# Side-chain swaps in a minibinder against a VapC45 PIN-like domain

The target was a VapC45 PIN-like domain-containing protein from Cyanophyceae.

Target sequence: MGFNHIYFIDRALGKSVGEALQKLGVKVEFHHQHFAPDSPDIEWLPIVSQREWIVLTKDKNIGRNLLEIKAIASSNAKVFTLVSGNLNTAQMINIFVRVIQKIDNFSTNNQAPFIAKIYKDATVKLWKNHNQLNQL

Starting binder sequence: QSIEVILMLIKDLLEAINEFIEEIKDIIEEAQQSGSSNEETIKKLRKAAKEYIKSLIAQLKMIQEVIKQQ

Computed backbone of the complex, before any changes:
């Protein structure tokens, strides 16, 4: 099992998920180690994107969060977001451990920016590609 | 181009409705399986509805802004 990318763990996802991925040999960076808790997405997303870090986050309302979508697009970011609500930490860890190889392969095969959704059944689906994001 | 953006935003609106329905189903199913209190279940449902309504308003404003720029 090999991983080709560095994953940036947003605060919304929590440290426990990132730590579980580290135990699998995944290279991980945490939002809290690099940015203040109130740092706006528009300020840190470009930095993370320039470093070629792939964002892992949780936002069950991403399809309804236009400001975040625009920030991802303008930052040229690669973002995977867990969209299923009502999950505890153990459930989130289980999902991310199950999908991380798919995510790594997906990141290699898709150009920035994109937003992909992660579901509780461990499926990963492209939601918006670079053309769609750049139209917004 | 503008038509494509409007259609994409309408599709997002419809998808959000389906995701909200699935979230409501999940909350009810978990309550039935775990024996969660009615009060706890109602709190989760109310929170989900509030978040959905806020998001719906934001989506409608975006569609309105795109139309206005025509």
């Amino acid at each position: 099992m090999g991983f080709n990318h560095i994953y940036f763990i947003d605060r919304a996802l929590g440290k426990s998920v990132g730590e579980a991925l580290q135990k699998l040999g995944v290279k991980v960076e945490f939002h809290h180690q690099h940015f203040a808790p109130d740092s706006p997405d528009i300020e840190w997303l470009p930095i993370v994107s320039q470093r070629e870090w792939i964002v892992l986050t949780k936002d069950k309302n991403i399809g309804r969060n236009l400001l975040e979508i625009k920030a991802i697009a303008s930052s040229n970011a690669k973002v995977f977001t867990l969209v299923s609500g009502n999950l505890n930490t153990a459930q989130m860890i289980n999902i991310f451990v199950r999908v991380i190889q798919k995510i790594d392969n997906f990141s290699t095969n898709n150009q920035a920016p994109f937003i992909a959704k992660i579901y509780k059944d461990a499926t990963v689906k492209l939601w918006k590609n670079h053309n769609q994001l750049n139209q917004l | 181009q503008s038509i494509e953006v409007i259609l994409m935003l309408i599709k997002d609106l419809l998808e959000a409705i389906n995701e909200f329905i699935e979230e409501i189903k999940d909350i009810i199913e978990e309550a039935q399986q775990s024996g969660s209190s009615n009060e706890e279940t109602i709190k989760k449902l109310r929170k989900a509805a509030k978040e959905y309504i806020k998001s719906l308003i934001a989506q409608l404003k975006m569609i309105q802004e795109v139309i206005k720029q025509q």

All structures and effects on binding described here came from computational prediction, and none was measured.

## K44S

Binder K44, in helix 2, only grazed target N86. The mutant ranked about level with the starting design, which remained the current lead. Serine made no lasting contact, and several polar links elsewhere dropped out, including salt bridges to target K60 and K120. The lysine apparently contributed little.

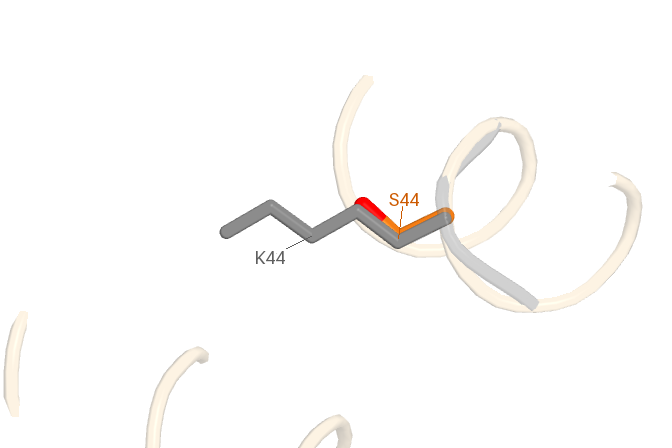
K44S with the old binder overlaid on the new pose, old side chain gray and new one orange; target residues, blue in these close-ups, are too distant to appear. The close-ups each come from a single predicted structure, whose polar contacts are dashed; the text follows the consensus of the predictions, so the two can differ.

## L9H

L9, in binder helix 1, had no stable contact with the target. Histidine here came out behind in the prediction. It brushed target L136, but the binder shifted, costing M8 its packing on target K128 and L136 and E19 its salt bridge to target K117. A polar ring may sit poorly beside this hydrophobic spot.

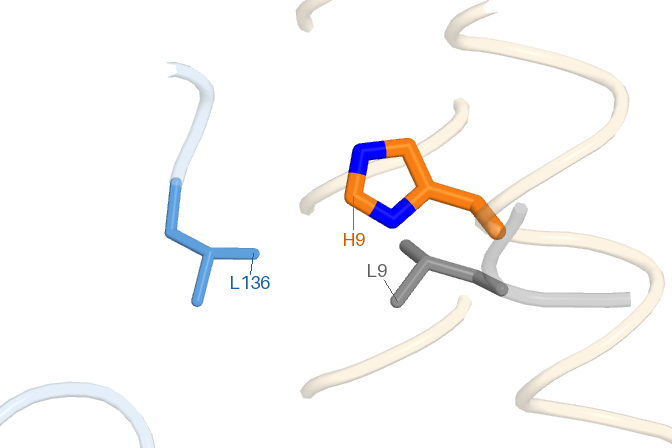
L9H beside target L136.

## D12R

Binder D12, in helix 1, lay against target W127 and formed a salt bridge with target K128. The swap brought a large predicted loss. The mutant could not be placed with confidence, so its contacts were unknown. Most likely, a long, positive side chain facing K128 turned attraction into repulsion.

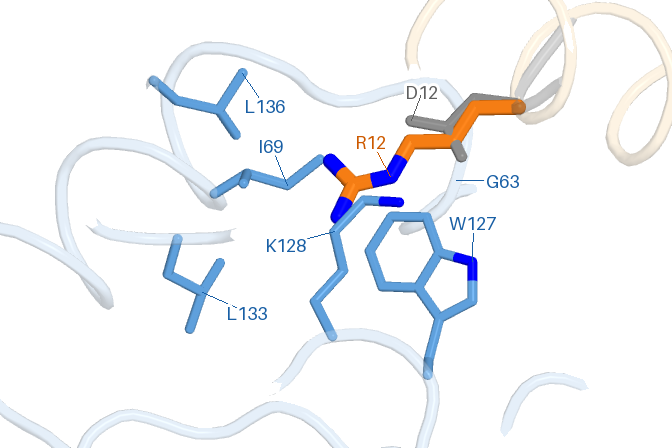
D12R overlaid on the earlier design's pose, with target W127, K128 and nearby residues.

## E15R

One turn along, binder E15 paired with target K117 and hydrogen-bonded to target W127. With arginine, the design ranked far lower. Again no reliable pose emerged, which suggested that the lysine-rich strands of the target need acidic partners.

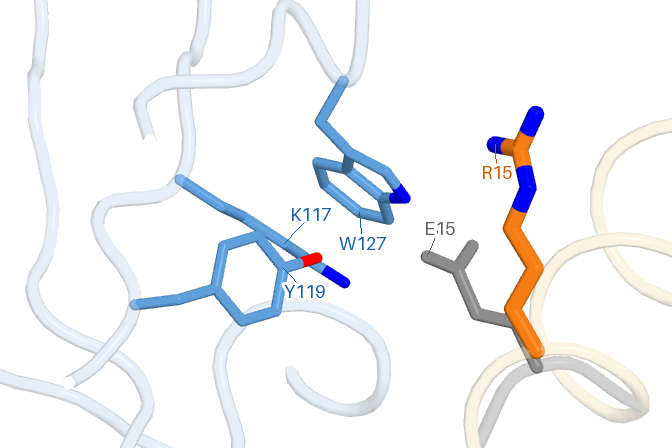
E15R with target K117, Y119 and W127.

## I24V

I24, in binder helix 1, made no consistent contact with the target. Valine gave a predicted gain, and the mutant became the current lead. V24 did not engage the target either, so contacts did not explain the result. Removing one carbon may have adjusted how the binder's helices fit together.

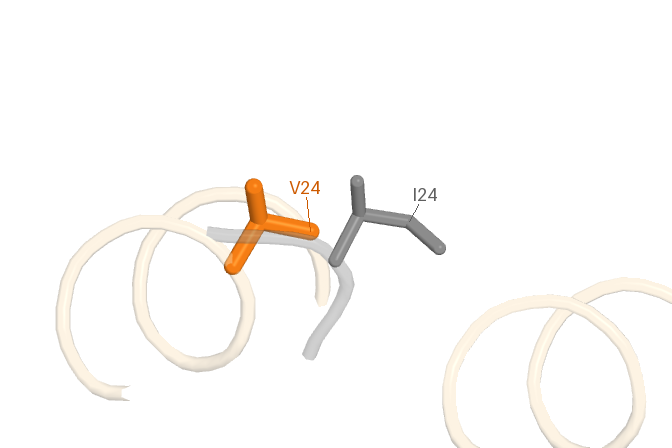
I24V, with no target residue near enough to draw.

## E23K

Binder E23, in helix 1, formed a salt bridge with target K60 and rested on target G85. This mutant ranked below the current lead. Lysine kept the G85 contact but could not pair with K60, and binder E51 lost its bridge to K60 too. Positive charge probably disrupted the acidic surroundings that suited this target lysine.

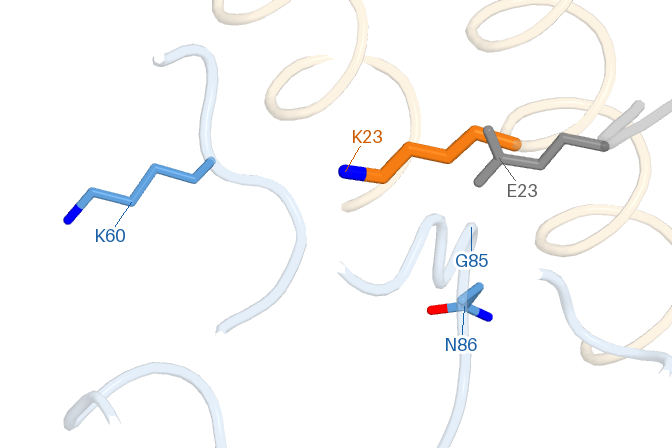
E23K with target K60, G85 and N86.

## L9I

In the current lead, binder L9 lightly touched target L136. Isoleucine left the prediction essentially unchanged and was not kept. The light contact faded, but a hydrophobic side chain of the same size seemed an adequate substitute.

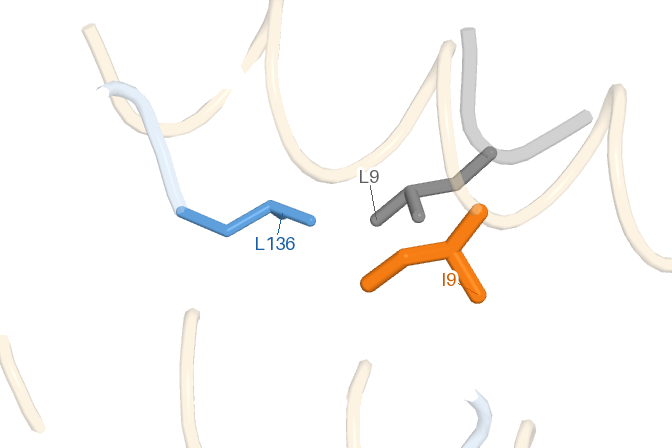
L9I beside target L136.

## A58D

A58, in binder helix 2, packed against target R64. Aspartate came out behind in the prediction. It only skimmed R64 and formed no salt bridge, while binder E15 and E19 lost their hydrogen bonds to target Y119. The position probably called for nonpolar packing, since a nearby opposite charge helps little without suitable geometry.

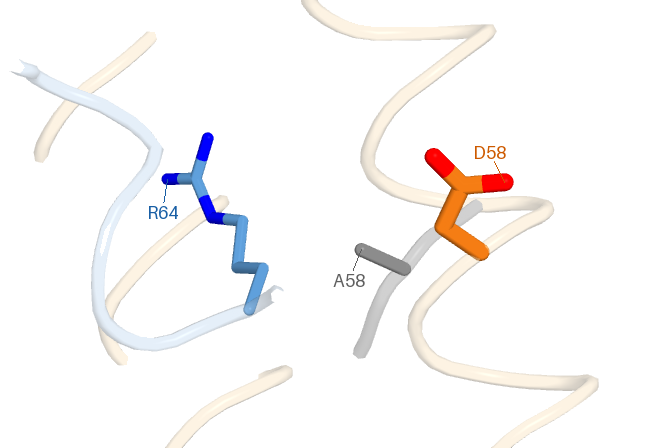
A58D beside target R64.

## I27L

Binder I27, in helix 1, sat against target N86 in a loop. A predicted loss followed the swap to leucine. The N86 contact thinned, binder E15 lost its bridge to target K117, and the hydrogen bonds to target Y119 disappeared. The two side chains are isomers, so isoleucine's branching close to the backbone may have given the better fit.

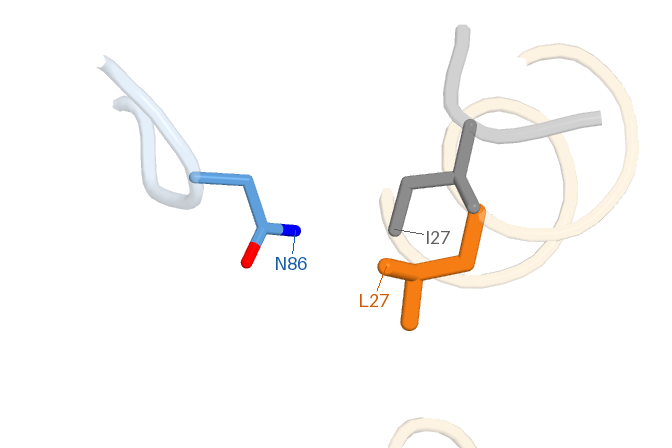
I27L beside target N86.

## V5L

Near the start of helix 1, binder V5 packed on target Q135. The leucine mutant ranked lower. It leaned on target L136 instead, and binder E15 lost its hydrogen bond to target Y119. The longer side chain may have overshot its original seat, and the new hydrophobic contact did not compensate.

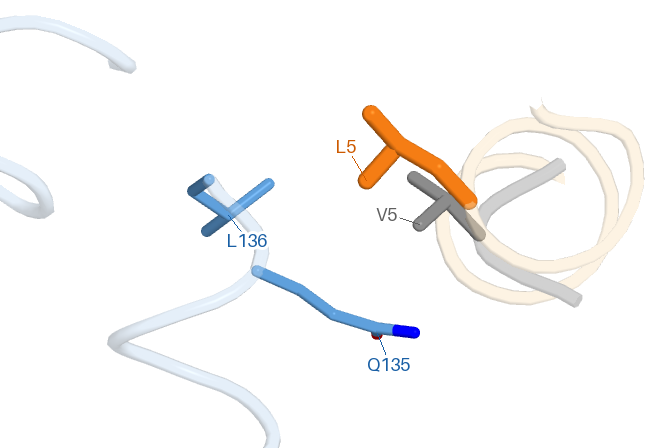
V5L with target Q135 and L136.

## K44Y

Binder K44 still had only a glancing contact with target N86. Tyrosine produced a predicted loss. It found no steady partner, and the pose moved: binder A16, Y52 and S55 met target R64, while M8 stopped packing on target K128 and D12 on target W127. Since serine had been tolerated, the ring's bulk was a likelier cause than the missing charge, although the contacts did not show how.

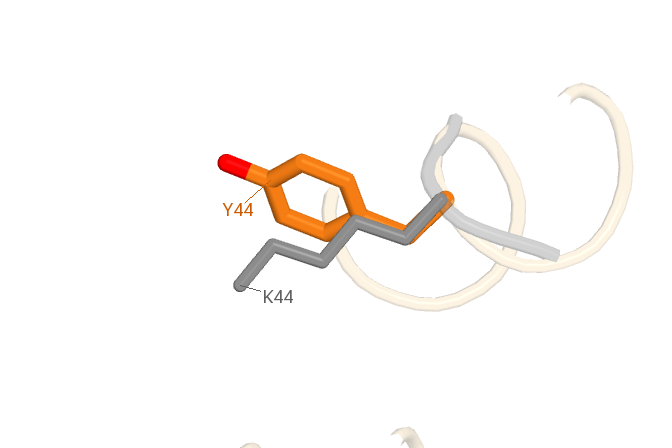
K44Y with the old binder overlaid on the new pose and no target residue within drawing range.

## E19V

Binder E19, midway along helix 1, bridged to target K117 and both packed on and hydrogen-bonded to target Y119. Valine fell behind the current lead in the prediction. It merely brushed target K60 and R64, and binder I27 and E30 let go of target N86. A short, nonpolar side chain presumably lacked both the reach and the charge this site needed.

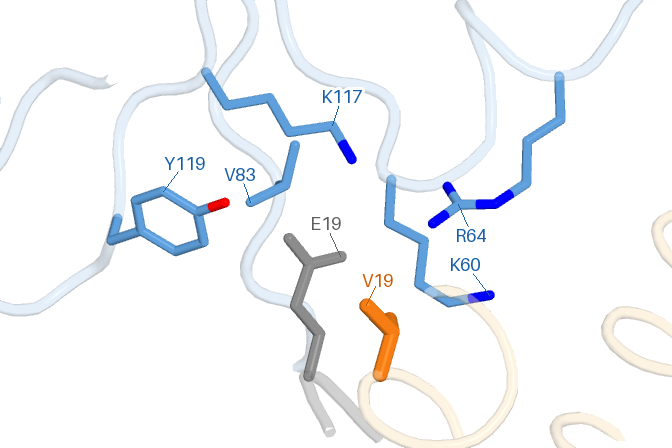
E19V with target K60, R64, V83, K117 and Y119.

## A58L

Binder A58 offered target R64 only a methyl group to pack against. Leucine came out ahead in the prediction, giving a new current lead with I24V+A58L. It packed on both N61 and R64 of the target, although binder E51 lost its bridge to target K60. Taken with the aspartate result, this suggested that the loop favored a larger nonpolar surface against its side chains.

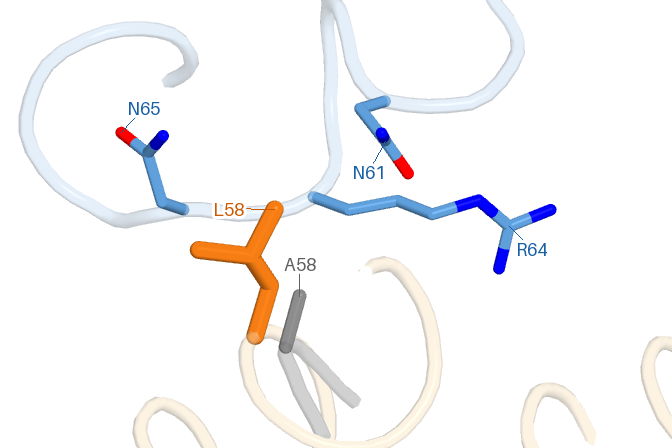
A58L with target N61, R64 and N65.

## L9M

Binder L9 now packed on target L136. Methionine ranked far lower. It made no stable contact, and the binder shifted, pulling I27 and E30 off target N86 and L58 off target N61. Because isoleucine had been tolerated and histidine had not, a compact, branched aliphatic side chain may be what holds the pose here.

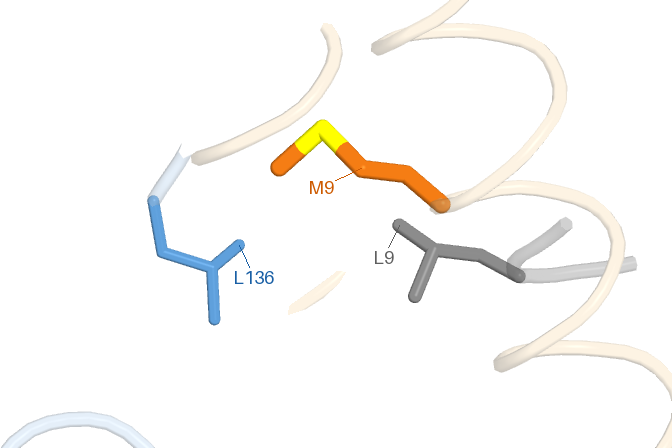
L9M beside target L136.

## M62L

M62, in binder helix 2, packed against target R64, I69 and L136. The swap yielded a predicted gain and joined the current lead. Leucine kept R64 and I69 and exchanged L136 for target L66. Farther away, binder E19 gained packing on target V83, and E23 and D26 hydrogen-bonded to target N86. The shorter, less flexible side chain may have seated the binder better on this hydrophobic patch.

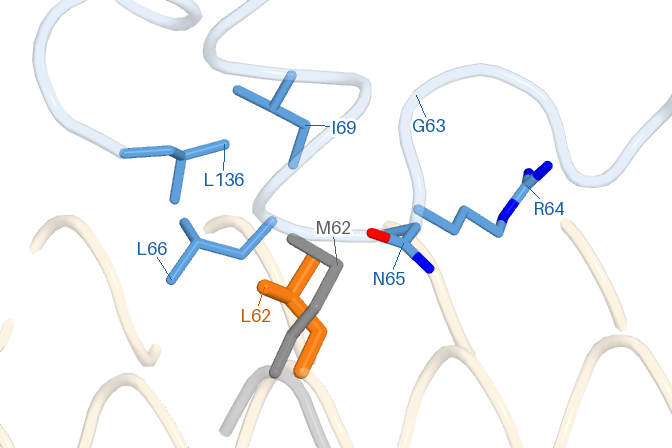
M62L with target R64, L66, I69, L136 and neighboring residues.

## Q69R

Binder Q69, at the end of helix 2, was in faint contact with target L66. Arginine ranked higher and was carried into the current lead. It hydrogen-bonded to the backbone of target L136, the last residue of the modelled chain. Its length and hydrogen-bond donors probably let it reach an acceptor that glutamine had missed.

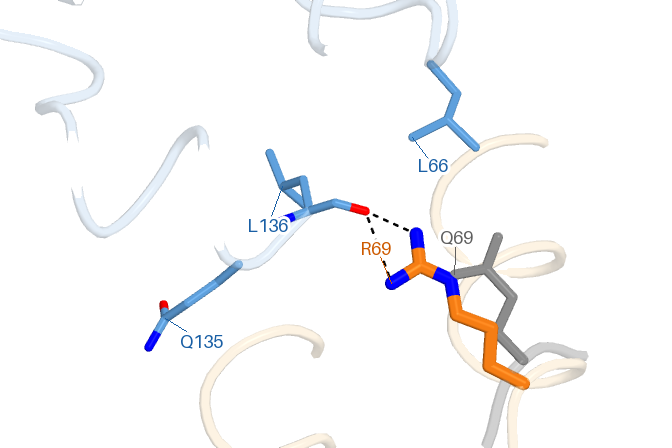
Q69R with target L66, Q135 and L136.

## I17E

I17, in binder helix 1, had no regular partner on the target. The prediction was about the same with glutamate, and the current lead stood. E17 also stayed clear of the target, though binder E15 gained a hydrogen bond to target Y119. Extra negative charge seemed to offer little without a partner.

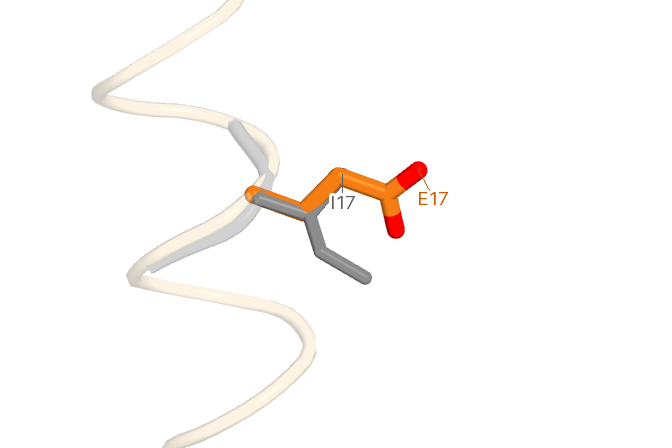
I17E, with no target residue close enough to show.

## E51D

Binder E51, in helix 2, was again bridged to target K60 in the current lead. Aspartate brought neither a clear predicted gain nor a loss and was not adopted. The shorter acid barely reached K60, which suggested that this bridge was dispensable, as the A58L mutant had also implied.

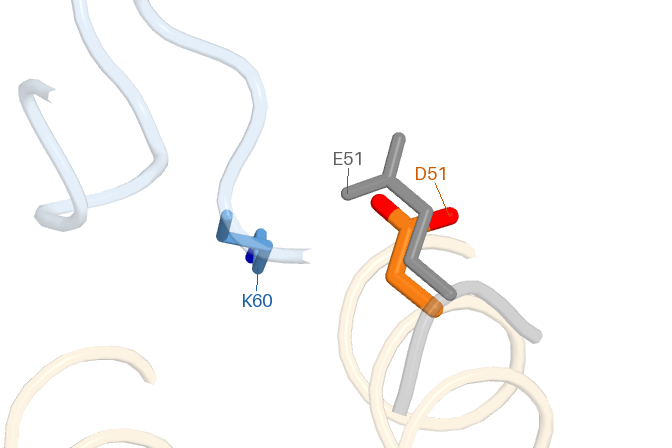
E51D beside target K60.

## The final design

The best design carried I24V+A58L+M62L+Q69R. It ranked far above the start, with a confidently predicted interface.

Final binder sequence: QSIEVILMLIKDLLEAINEFIEEVKDIIEEAQQSGSSNEETIKKLRKAAKEYIKSLILQLKLIQEVIKRQ

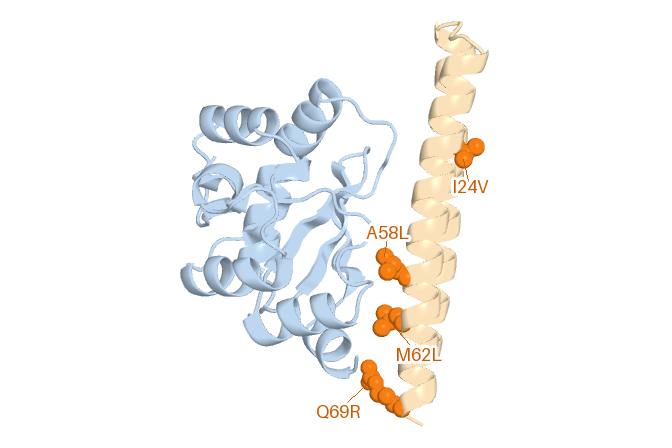
The final complex, with the target pale blue, the binder pale orange and side chains that differ from the start as orange spheres.

## What this target wants from a binder

The predictions favored an acidic stripe along binder helix 1: D12 facing target W127 and K128, E15 facing K117 and K125, E19 facing K117 and Y119, and E23 facing K60. Charge reversal at 12 or 15 caused large predicted losses, and lysine at 23 or valine at 19 also ranked lower. Binder D26 and E30 extended the stripe to target K120 and N86 but were never swapped.

Nonpolar positions were sensitive to shape. On helix 1, the predictions preferred valine at 5 against target Q135, leucine or isoleucine at 9 near L136, and isoleucine at 27 against N86. Binder M8 packed on target K128, Q132 and L136, with no alternative tested. On helix 2, they favored leucine at 58 against target N61, leucine at 62 against R64, L66 and I69, and arginine at 69 reaching the backbone of L136. Valine at 24 ranked higher without touching the target.

Binder positions 17, 44 and 51 tolerated glutamate, serine and aspartate, respectively. Beyond removing the helix 1 acids, the changes that the predictions argued against were leucine at 5 or 27, histidine or methionine at 9, tyrosine at 44 and aspartate at 58.